# Nanobody substitutions against an Actinomycetes FAD-binding FR-type domain-containing protein

Target sequence: MNERFHALRVSEVIVETEDARSLVFDVPDDLTEEFRYRPGQFLTLHLPGTDRGTVTRCYSLSSSPHTSDPLMVTVKRTPSGRVSDWLLRSVRPGSVVHVQPPSGRFTPASLDGDFLLLAAGSGITPVISITKSVLAAGAGRVTLVYANRDERSVIFAERLGRLAAAHPDRFAVVHWLESLQGLPDAARLRTLAEPFRDRDVFVCGPGPFVAGAVGALERLGVPRERTHLEEFRPPGGAGGPDAPAGRGPSAARPACATRLQAVLP

Starting nanobody, numbered sequentially along the chain: DVQLVESGGGLVQPGGSLRLSCAASESISSIYQMAWYRQGPGEQRELVAVIALNGVTIYADSVKGRFTISRDNAKNMVYLLMSNLRPEDTAVYYCNRLLGSPWGQGTQVTVSS

Predicted structure:
């Protein structure tokens, strides 16, 4: 009943792009069990607001629980995003951040299947966690279609390249660069997705990208039970004072989450 | 690991042509996107052209209509045919998978009268 934020120390801040940082957390031994997670889950951070209160924000874990990765989230600065801007400017190694334990249902039921992953922008964060986990602990193949504005905005470009080189028979990355190819509409996403229509599909990104992907997958006949969606949205405007103190599940609702089409028995 | 070796650069007059080659040490048939990049003196490395496994090609605006990328998966080769070369095309040219690393030594192209 008493849901708490835990004070975690940031042990490392990694520059991913000009506008994106990875925050590595030091998890004390007595919190190890509480911070166990499944690939695709997110952390909820309790952060300073721009008004007189605090806000909560959800960031997908970009680390994998099936590797030696430390607990890590990756934050991309959004236009006019006051909280993400504060994170990028102010959080340093040694900073203390208040964090709720991992949560979320955007996660594979099994790591042993074949996967098609469709990501745009910061939507890569849960998707790379799933990718690392399937490659480390599963048997199947992963194909990632990853859309970004331009070459300089690609979060994890080098890490994805190294993963593909290490797993040439199991992992392929298809990059879509809007600066060269235009926006990835439903017809183009359908063409890219068609060879993989029999796989489990995970989609994460902004609303227009998710809508285009859903349209493509429907046209390909991919059933809803094999389609998993998570939409990244800008947080609603700055909240007033956090009168419920950012407590309870509604305060922990991820900025990137949309109600998913759950895979049910 | 796939190693990539660029060749075919040289000195050429404006308006001339060159064909760059990229030899892979092993099969590239599983590599979906191959690319050519270039880096001029004091400049950042920039993407020039991309070719996907399905044959789709994409070019930077500065080279559209003048450069042609192609791949021969059977020979593990990627090519860049450059026509109507201009002094601003002077750079070291690199082949890689799209957004891949590490980089090879590249091949120097110099366009000078």
């Amino acid at each position: 009943m008493n849901e708490r934020f835990h004070a975690l120390r940031v042990s490392e801040v990694i520059v991913e792009t000009e506008d994106a940082r990875s925050l590595v957390f030091d998890v004390p031994d007595d919190l190890t069990e509480e911070f166990r997670y499944r690939p695709g889950q997110f952390l909820t951070l309790h952060l300073p607001g721009t008004d007189r209160g605090t806000v909560t924000r959800c960031y997908s874990l970009s680390s994998s629980p099936h590797t030696s990765d430390p607990l890590m989230v990756t934050v991309k600065r959004t236009p006019s995003g006051r909280v993400s801007d504060w994170l990028l400017r102010s959080v340093r190694p040694g900073s203390v951040v208040h964090v709720q334990p991992p949560s979320g249902r955007f996660t594979p039921a099994s790591l042993d299947g074949d996967f098609l992953l469709l990501a745009a922008g910061s939507g890569i964060t849960p998707v790379i966690s799933i990718t690392k986990s399937v490659l480390a602990a599963g048997a199947g193949r992963v194909t990632l279609v990853y859309a970004n504005r331009d070459e300089r905005s690609v979060i994890f470009a080098e890490r994805l390249g190294r993963l593909a080189a290490a797993h040439p028979d199991r992992f392929a990355v298809v990059h879509w660069l809007e600066s060269l190819q235009g926006l990835p509409d439903a017809a183009r996403l359908r063409t890219l997705a068609e060879p993989f229509r029999d796989r489990d599909v995970f989609v994460c990104g902004p609303g227009p990208f998710v809508a285009g992907a859903v349209g493509a997958l429907e046209r390909l006949g991919v059933p809803r039970e094999r389609t998993h969606l998570e939409e990244f949205r800008p947080p609603g405007g700055a909240g007033g004072p956090d009168a419920p103190a950012g407590r309870g599940p509604s305060a922990a609702r991820p900025a990137c989450a949309t109600r998913l089409q759950a895979v049910l028995p | 690991d796939v190693q990539l070796v660029e060749s075919g650069g040289g000195l050429v007059q404006p308006g001339g042509s060159l064909r760059l080659s990229c030899a892979a040490s092993e099969s590239i048939s599983s590599i979906y996107q191959m690319a050519w990049y270039r880096q001029g003196p004091g400049e950042q490395r920039e993407l020039v052209a991309v070719i996907a496994l399905n044959g789709v090609t994409i070019y930077a605006d500065s080279v559209k209509g003048r450069f042609t990328i192609s791949r021969d998966n059977a020979k593990n080769m990627v090519y860049l045919l450059m026509s109507n070369l201009r002094p601003e095309d002077t750079a070291v040219y690199y082949c890689n998978r799209l957004l891949g690393s590490p980089w090879g030594q590249g091949t120097q192209v110099t366009v000078s009268s």

All structures and binding effects described here are inferred by computation, not observed in experiments.

## The CDR loops at the strand around target H175

Trial 1 introduces Y32S/Y59Q/R97L/L99K into the binder, and the complex is predicted to weaken sharply. In the starting design, Y32 rests on target V174, Y59 grazes L180, R97 lies against A165, and L99 sits among target E151, V154 and H175. The variant has no reliable placement. Burying a charged lysine at position 99 could be costly, but no single substitution can be blamed.

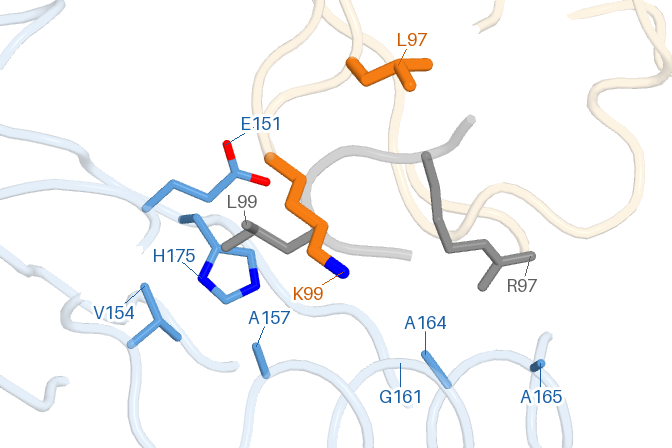
Binder L99K and R97L near target E151, V154, A165 and H175, with old side chains in gray, new ones in orange and target residues in blue. Throughout, dashed lines are the polar contacts of just the one model drawn; the text goes by what most predictions agree on, which may be fewer bonds.

In trial 2, Y32W/Q33E/L98N/S101T renders the binder much less sticky in the prediction. Before the change, binder Q33 lies against target V174 and hydrogen-bonds to the H175 backbone, L98 contacts H175, and S101 brushes E158. The variant's position is uncertain. Glutamate lacks glutamine's hydrogen-bond donor and asparagine offers less nonpolar surface than leucine, but their effects cannot be separated from the others.

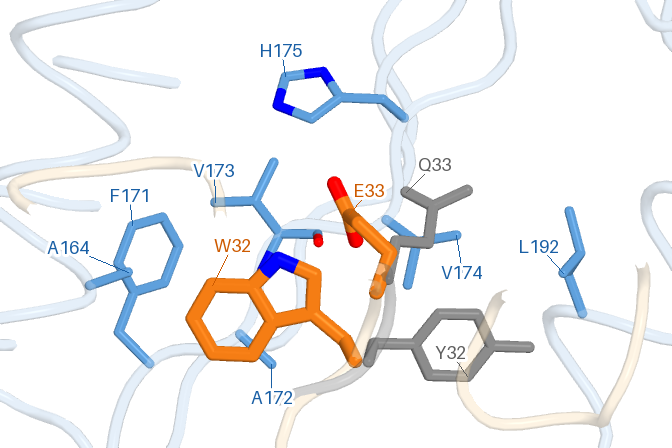
Binder Y32W and Q33E, overlaid on the earlier design's pose, near target V173, V174 and H175.

In terms of predicted binding, L99Y in trial 3 is a large step backward from the starting design. The leucine in CDR3 fits between target E151, V154 and H175, whereas the tyrosine variant cannot be docked with confidence. This site may be unsuited to a larger, rigid ring.

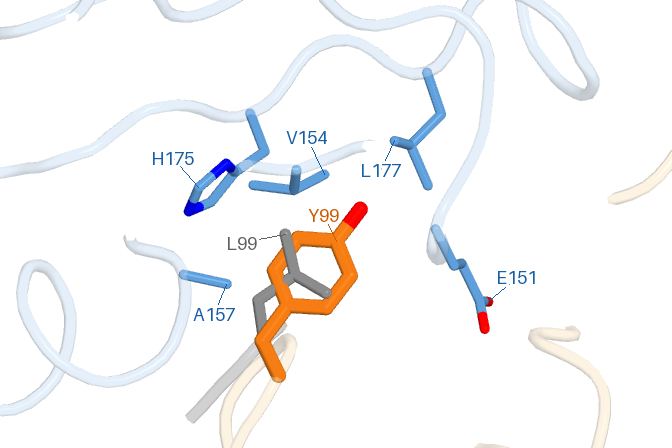
Binder L99Y near target E151, V154, A157, H175 and L177.

## CDR2 at target L180, and the neighboring loops

Owing to I58S in trial 4, the modelled complex strengthens greatly, and this variant becomes the best design so far. The isoleucine in CDR2 lies against target L180 and Q181, while serine keeps only the L180 contact. Elsewhere, binder L99 now reaches target A157. Removing a bulky branched side chain may let the nanobody settle more closely, although the contacts alone do not explain so large a gain.

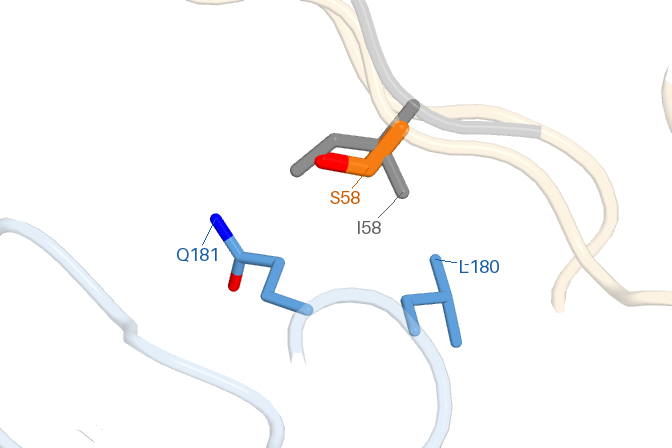
Binder I58S beside target L180 and Q181.

Trial 5 adds Q33L, which is expected to make the binder far less sticky than the I58S design. The glutamine in CDR1 lies along target V174 and H175 and hydrogen-bonds to the H175 backbone. With leucine, no dependable binding position emerges. Leucine has a similar size but cannot form that bond, suggesting that nonpolar contact is not enough at this strand.

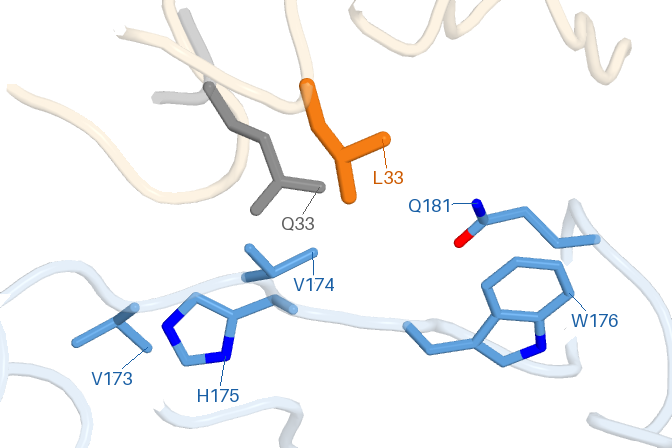
Binder Q33L near target V173, V174, H175 and W176.

For computed binding, Y32W/V50G/S58G/S101Y in trial 6 is a major setback. Binder W32 keeps the tyrosine's contact with target V174 and adds F196. G50, like the valine before it, only skims L180, and G58 loosens the serine's contact with that residue. Y101 loses the hydrogen bond that S101 makes to target E158. The nanobody also shifts, and its L99 leaves target A157. The added aromatic contact does not rescue the combination, and the cause of the loss is not isolated.

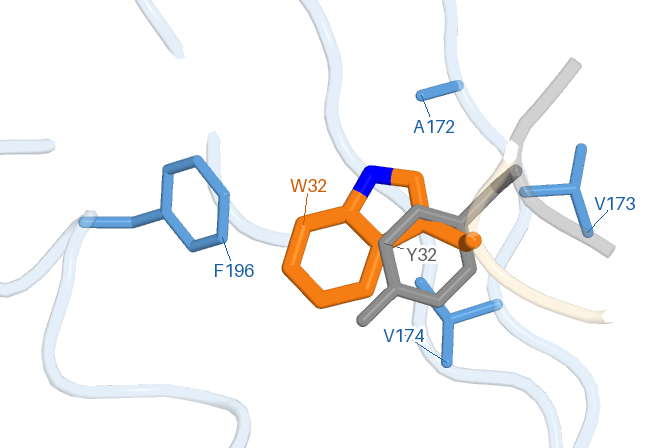
Binder Y32W near target A172, V173, V174 and F196.

## The interface margins and the helix around target G161

With S101Q in trial 7, the complex is predicted to stay about as strong as before. Serine hydrogen-bonds to target E158, whereas glutamine makes no lasting target contact. That bond appears dispensable, perhaps because water can satisfy these polar groups equally well. The substitution is not retained.

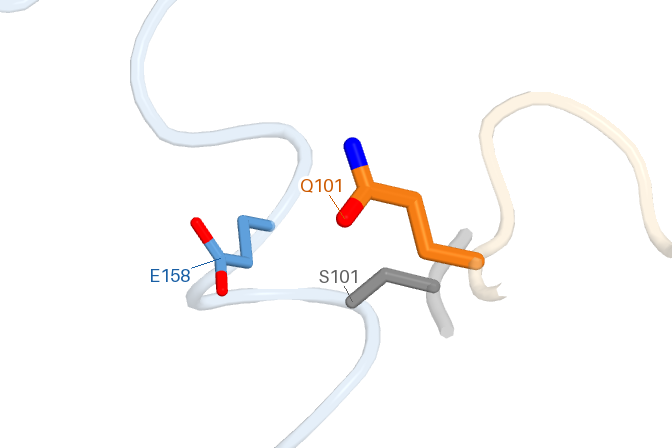
Binder S101Q near target E158.

In trial 8, S30N leaves the binder about as sticky as before in the model. Serine only brushes target P168, and asparagine has no consistent partner. A backbone hydrogen bond appears between binder R45 and target R152, but without an evident overall benefit. I58S alone remains the best design so far.

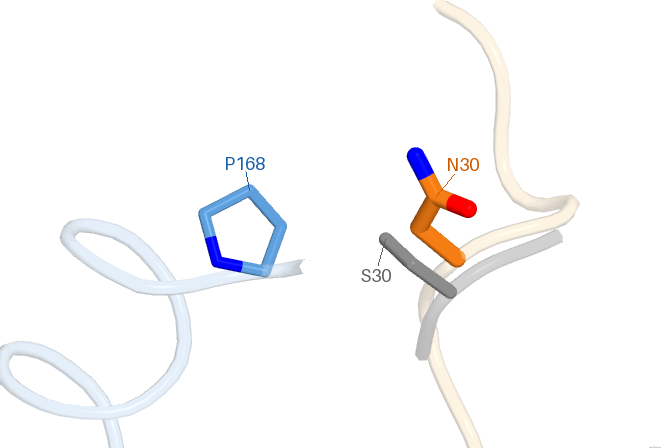
Binder S30N near target P168.

In terms of expected binding, G100Y in trial 9 is an improvement, and it is carried forward with I58S. Glycine makes no persistent target contact, while tyrosine lies against the target helix at G161 and R162. Because G161 has no side chain, it plausibly leaves a flat patch for the ring. Backbone hydrogen bonds also form from binder R45 to target R152 and from binder S101 to target E158, although L99 loses its contact with A157.

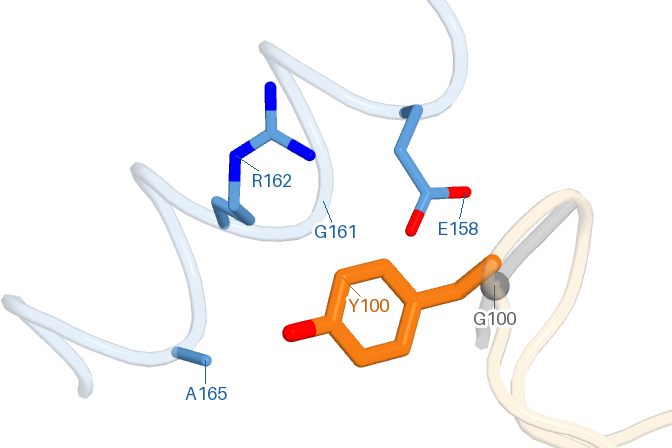
Binder G100Y against target E158, G161, R162 and A165.

## CDR3 and CDR1 around target V154 and H175

Owing to L98F/L99I/Y100N/S101R in trial 10, the computed complex weakens greatly relative to I58S/G100Y. Binder F98 keeps target H175 and adds L177, while I99 keeps the leucine's partners and adds A157 and L177. However, N100 gives up the ring's contact with the helix, and R101 loses the hydrogen bonds to target E158. In the framework, R45 loses its backbone bond to target R152, and L47 its contact with E151. Given trial 9, removing Y100 probably contributes, but its share is unknown.

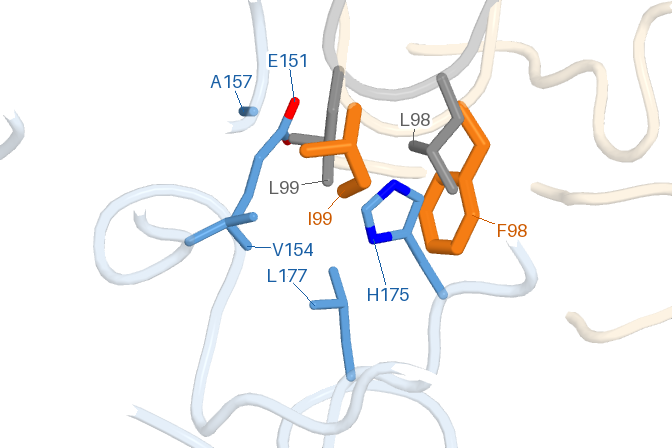
Binder L99I and L98F near target E151, V154, A157, H175 and L177.

In trial 11, L98Q is predicted to render the binder much less sticky. Leucine rests against target H175, and the glutamine variant finds no convincing position on the target. A polar amide is probably a poor replacement for the nonpolar surface that covers this histidine.

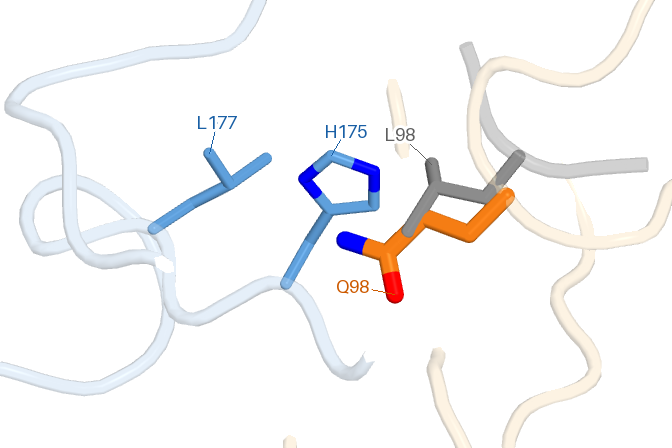
Binder L98Q beside target H175 and L177.

Trial 12 returns to L99Y, now in the I58S/G100Y design, and predicted binding takes a large step backward. This time the tyrosine can be placed, keeping target E151, V154 and H175 and adding A157 and L177. Its neighbor Y100 gains target A165 but loses R162, and the backbone bonds from binder R45 and S101 disappear. The larger ring seems to gain local contacts by disturbing the surrounding fit.

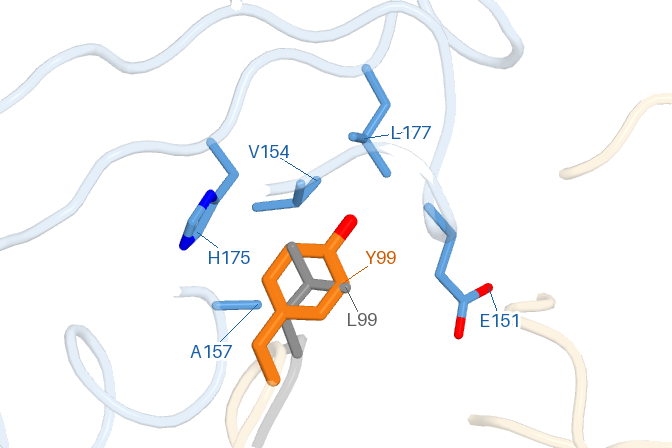
Binder L99Y among target E151, V154, A157, H175 and L177.

With Q33S in trial 13, the complex is expected to weaken severely. Glutamine spans target V174 and H175 and bonds to the H175 backbone, while the serine variant has no well-defined placement. Serine can form hydrogen bonds but is probably too short here. Together with Q33L, this suggests that the position needs both reach and a polar tip.

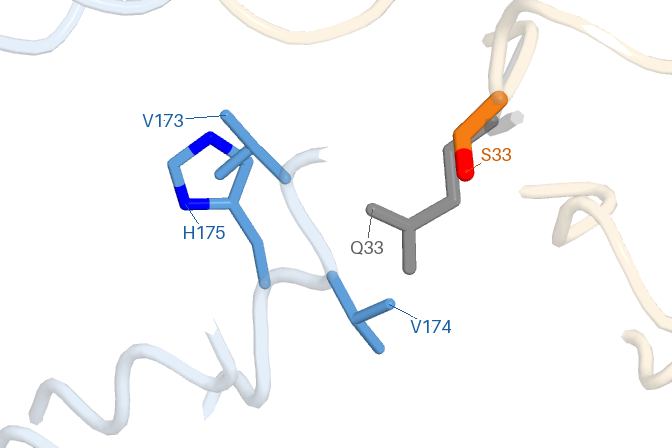
Binder Q33S, overlaid on the earlier design's pose, near target V173, V174 and H175.

In trial 14, L99S makes the modelled binder far less sticky. Serine retains target H175 but loses the leucine's contacts with E151 and V154. Binder Y37 now touches and hydrogen-bonds to E151, while Y100 loses target R162 and S101 loses its backbone bond to E158. Serine appears to underfill a site that tyrosine crowds.

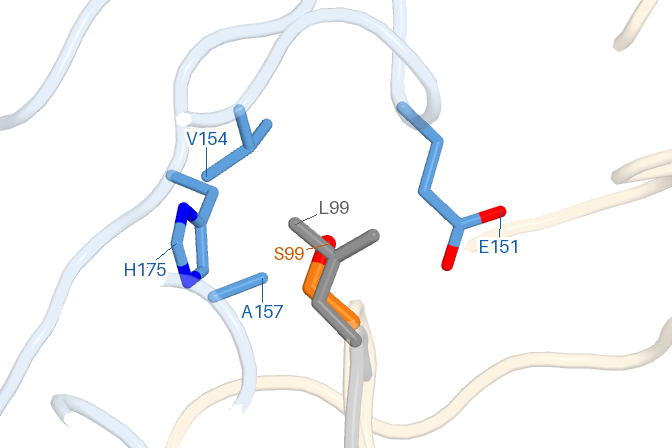
Binder L99S near target E151, V154, A157 and H175.

## The periphery of the CDR loops

For predicted binding, Y32P/A52D/T57P/S101G in trial 15 is an improvement over I58S/G100Y, and all four substitutions are kept. Binder Y32 rests on target V174, whereas proline only skims A172, V173 and V174. Positions 52 and 57 have no stable target contact before or after, and G101 gives up the hydrogen bonds to target E158. The contacts do not explain the gain. The prolines might favor useful backbone shapes, but no substitution can be credited individually.

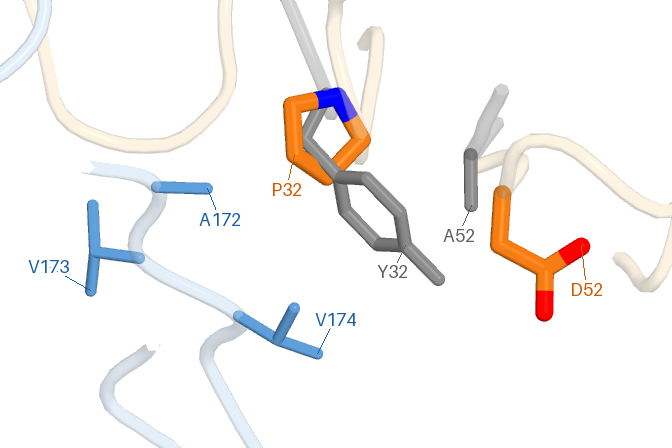
Binder Y32P and A52D, with target A172, V173 and V174.

## The resulting interface

The best design overall carries Y32P/A52D/T57P/I58S/G100Y/S101G. It is predicted to bind far better than the starting nanobody, with a confidently modelled interface.

Final sequence: DVQLVESGGGLVQPGGSLRLSCAASESISSIPQMAWYRQGPGEQRELVAVIDLNGVPSYADSVKGRFTISRDNAKNMVYLLMSNLRPEDTAVYYCNRLLYGPWGQGTQVTVSS

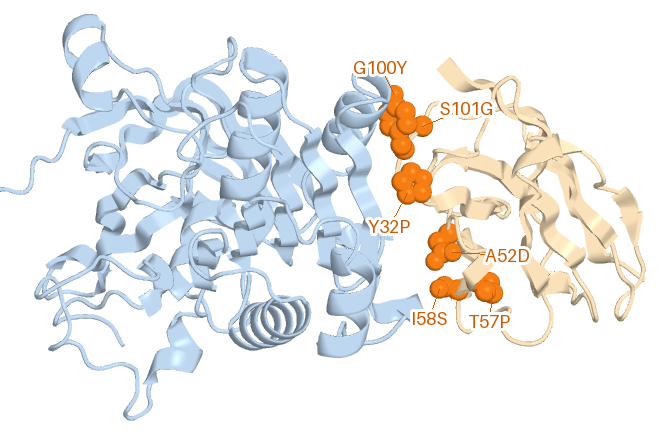
The final complex, with the target in pale blue, the binder in pale orange and side chains that differ from the start as orange spheres.

The predictions favor a binder centered on the target's V174–H175 strand. Binder position 33 suits glutamine, long and polar enough to bond to the H175 backbone. Positions 98 and 99 suit leucine, the first covering target H175 and L177 and the second fitting among E151, V154 and H175.

Around this core, the predictions favor a tyrosine ring at binder position 100, against target E158, G161, R162 and A165, and a small serine at position 58, beside target L180. The framework also takes part, although these residues were never varied: binder Q44 and R45 hydrogen-bond to target R152, and L47 contacts E151 and L180, with a backbone bond to E151.

The predictions disfavor a short or nonpolar side chain at position 33, a polar one at 98, a bulky ring or small polar group at 99, and a return to isoleucine at 58. Neither an aromatic residue at 32 nor a hydrogen bond from 101 appears essential, and extra local contacts seem of little value when the surrounding fit suffers.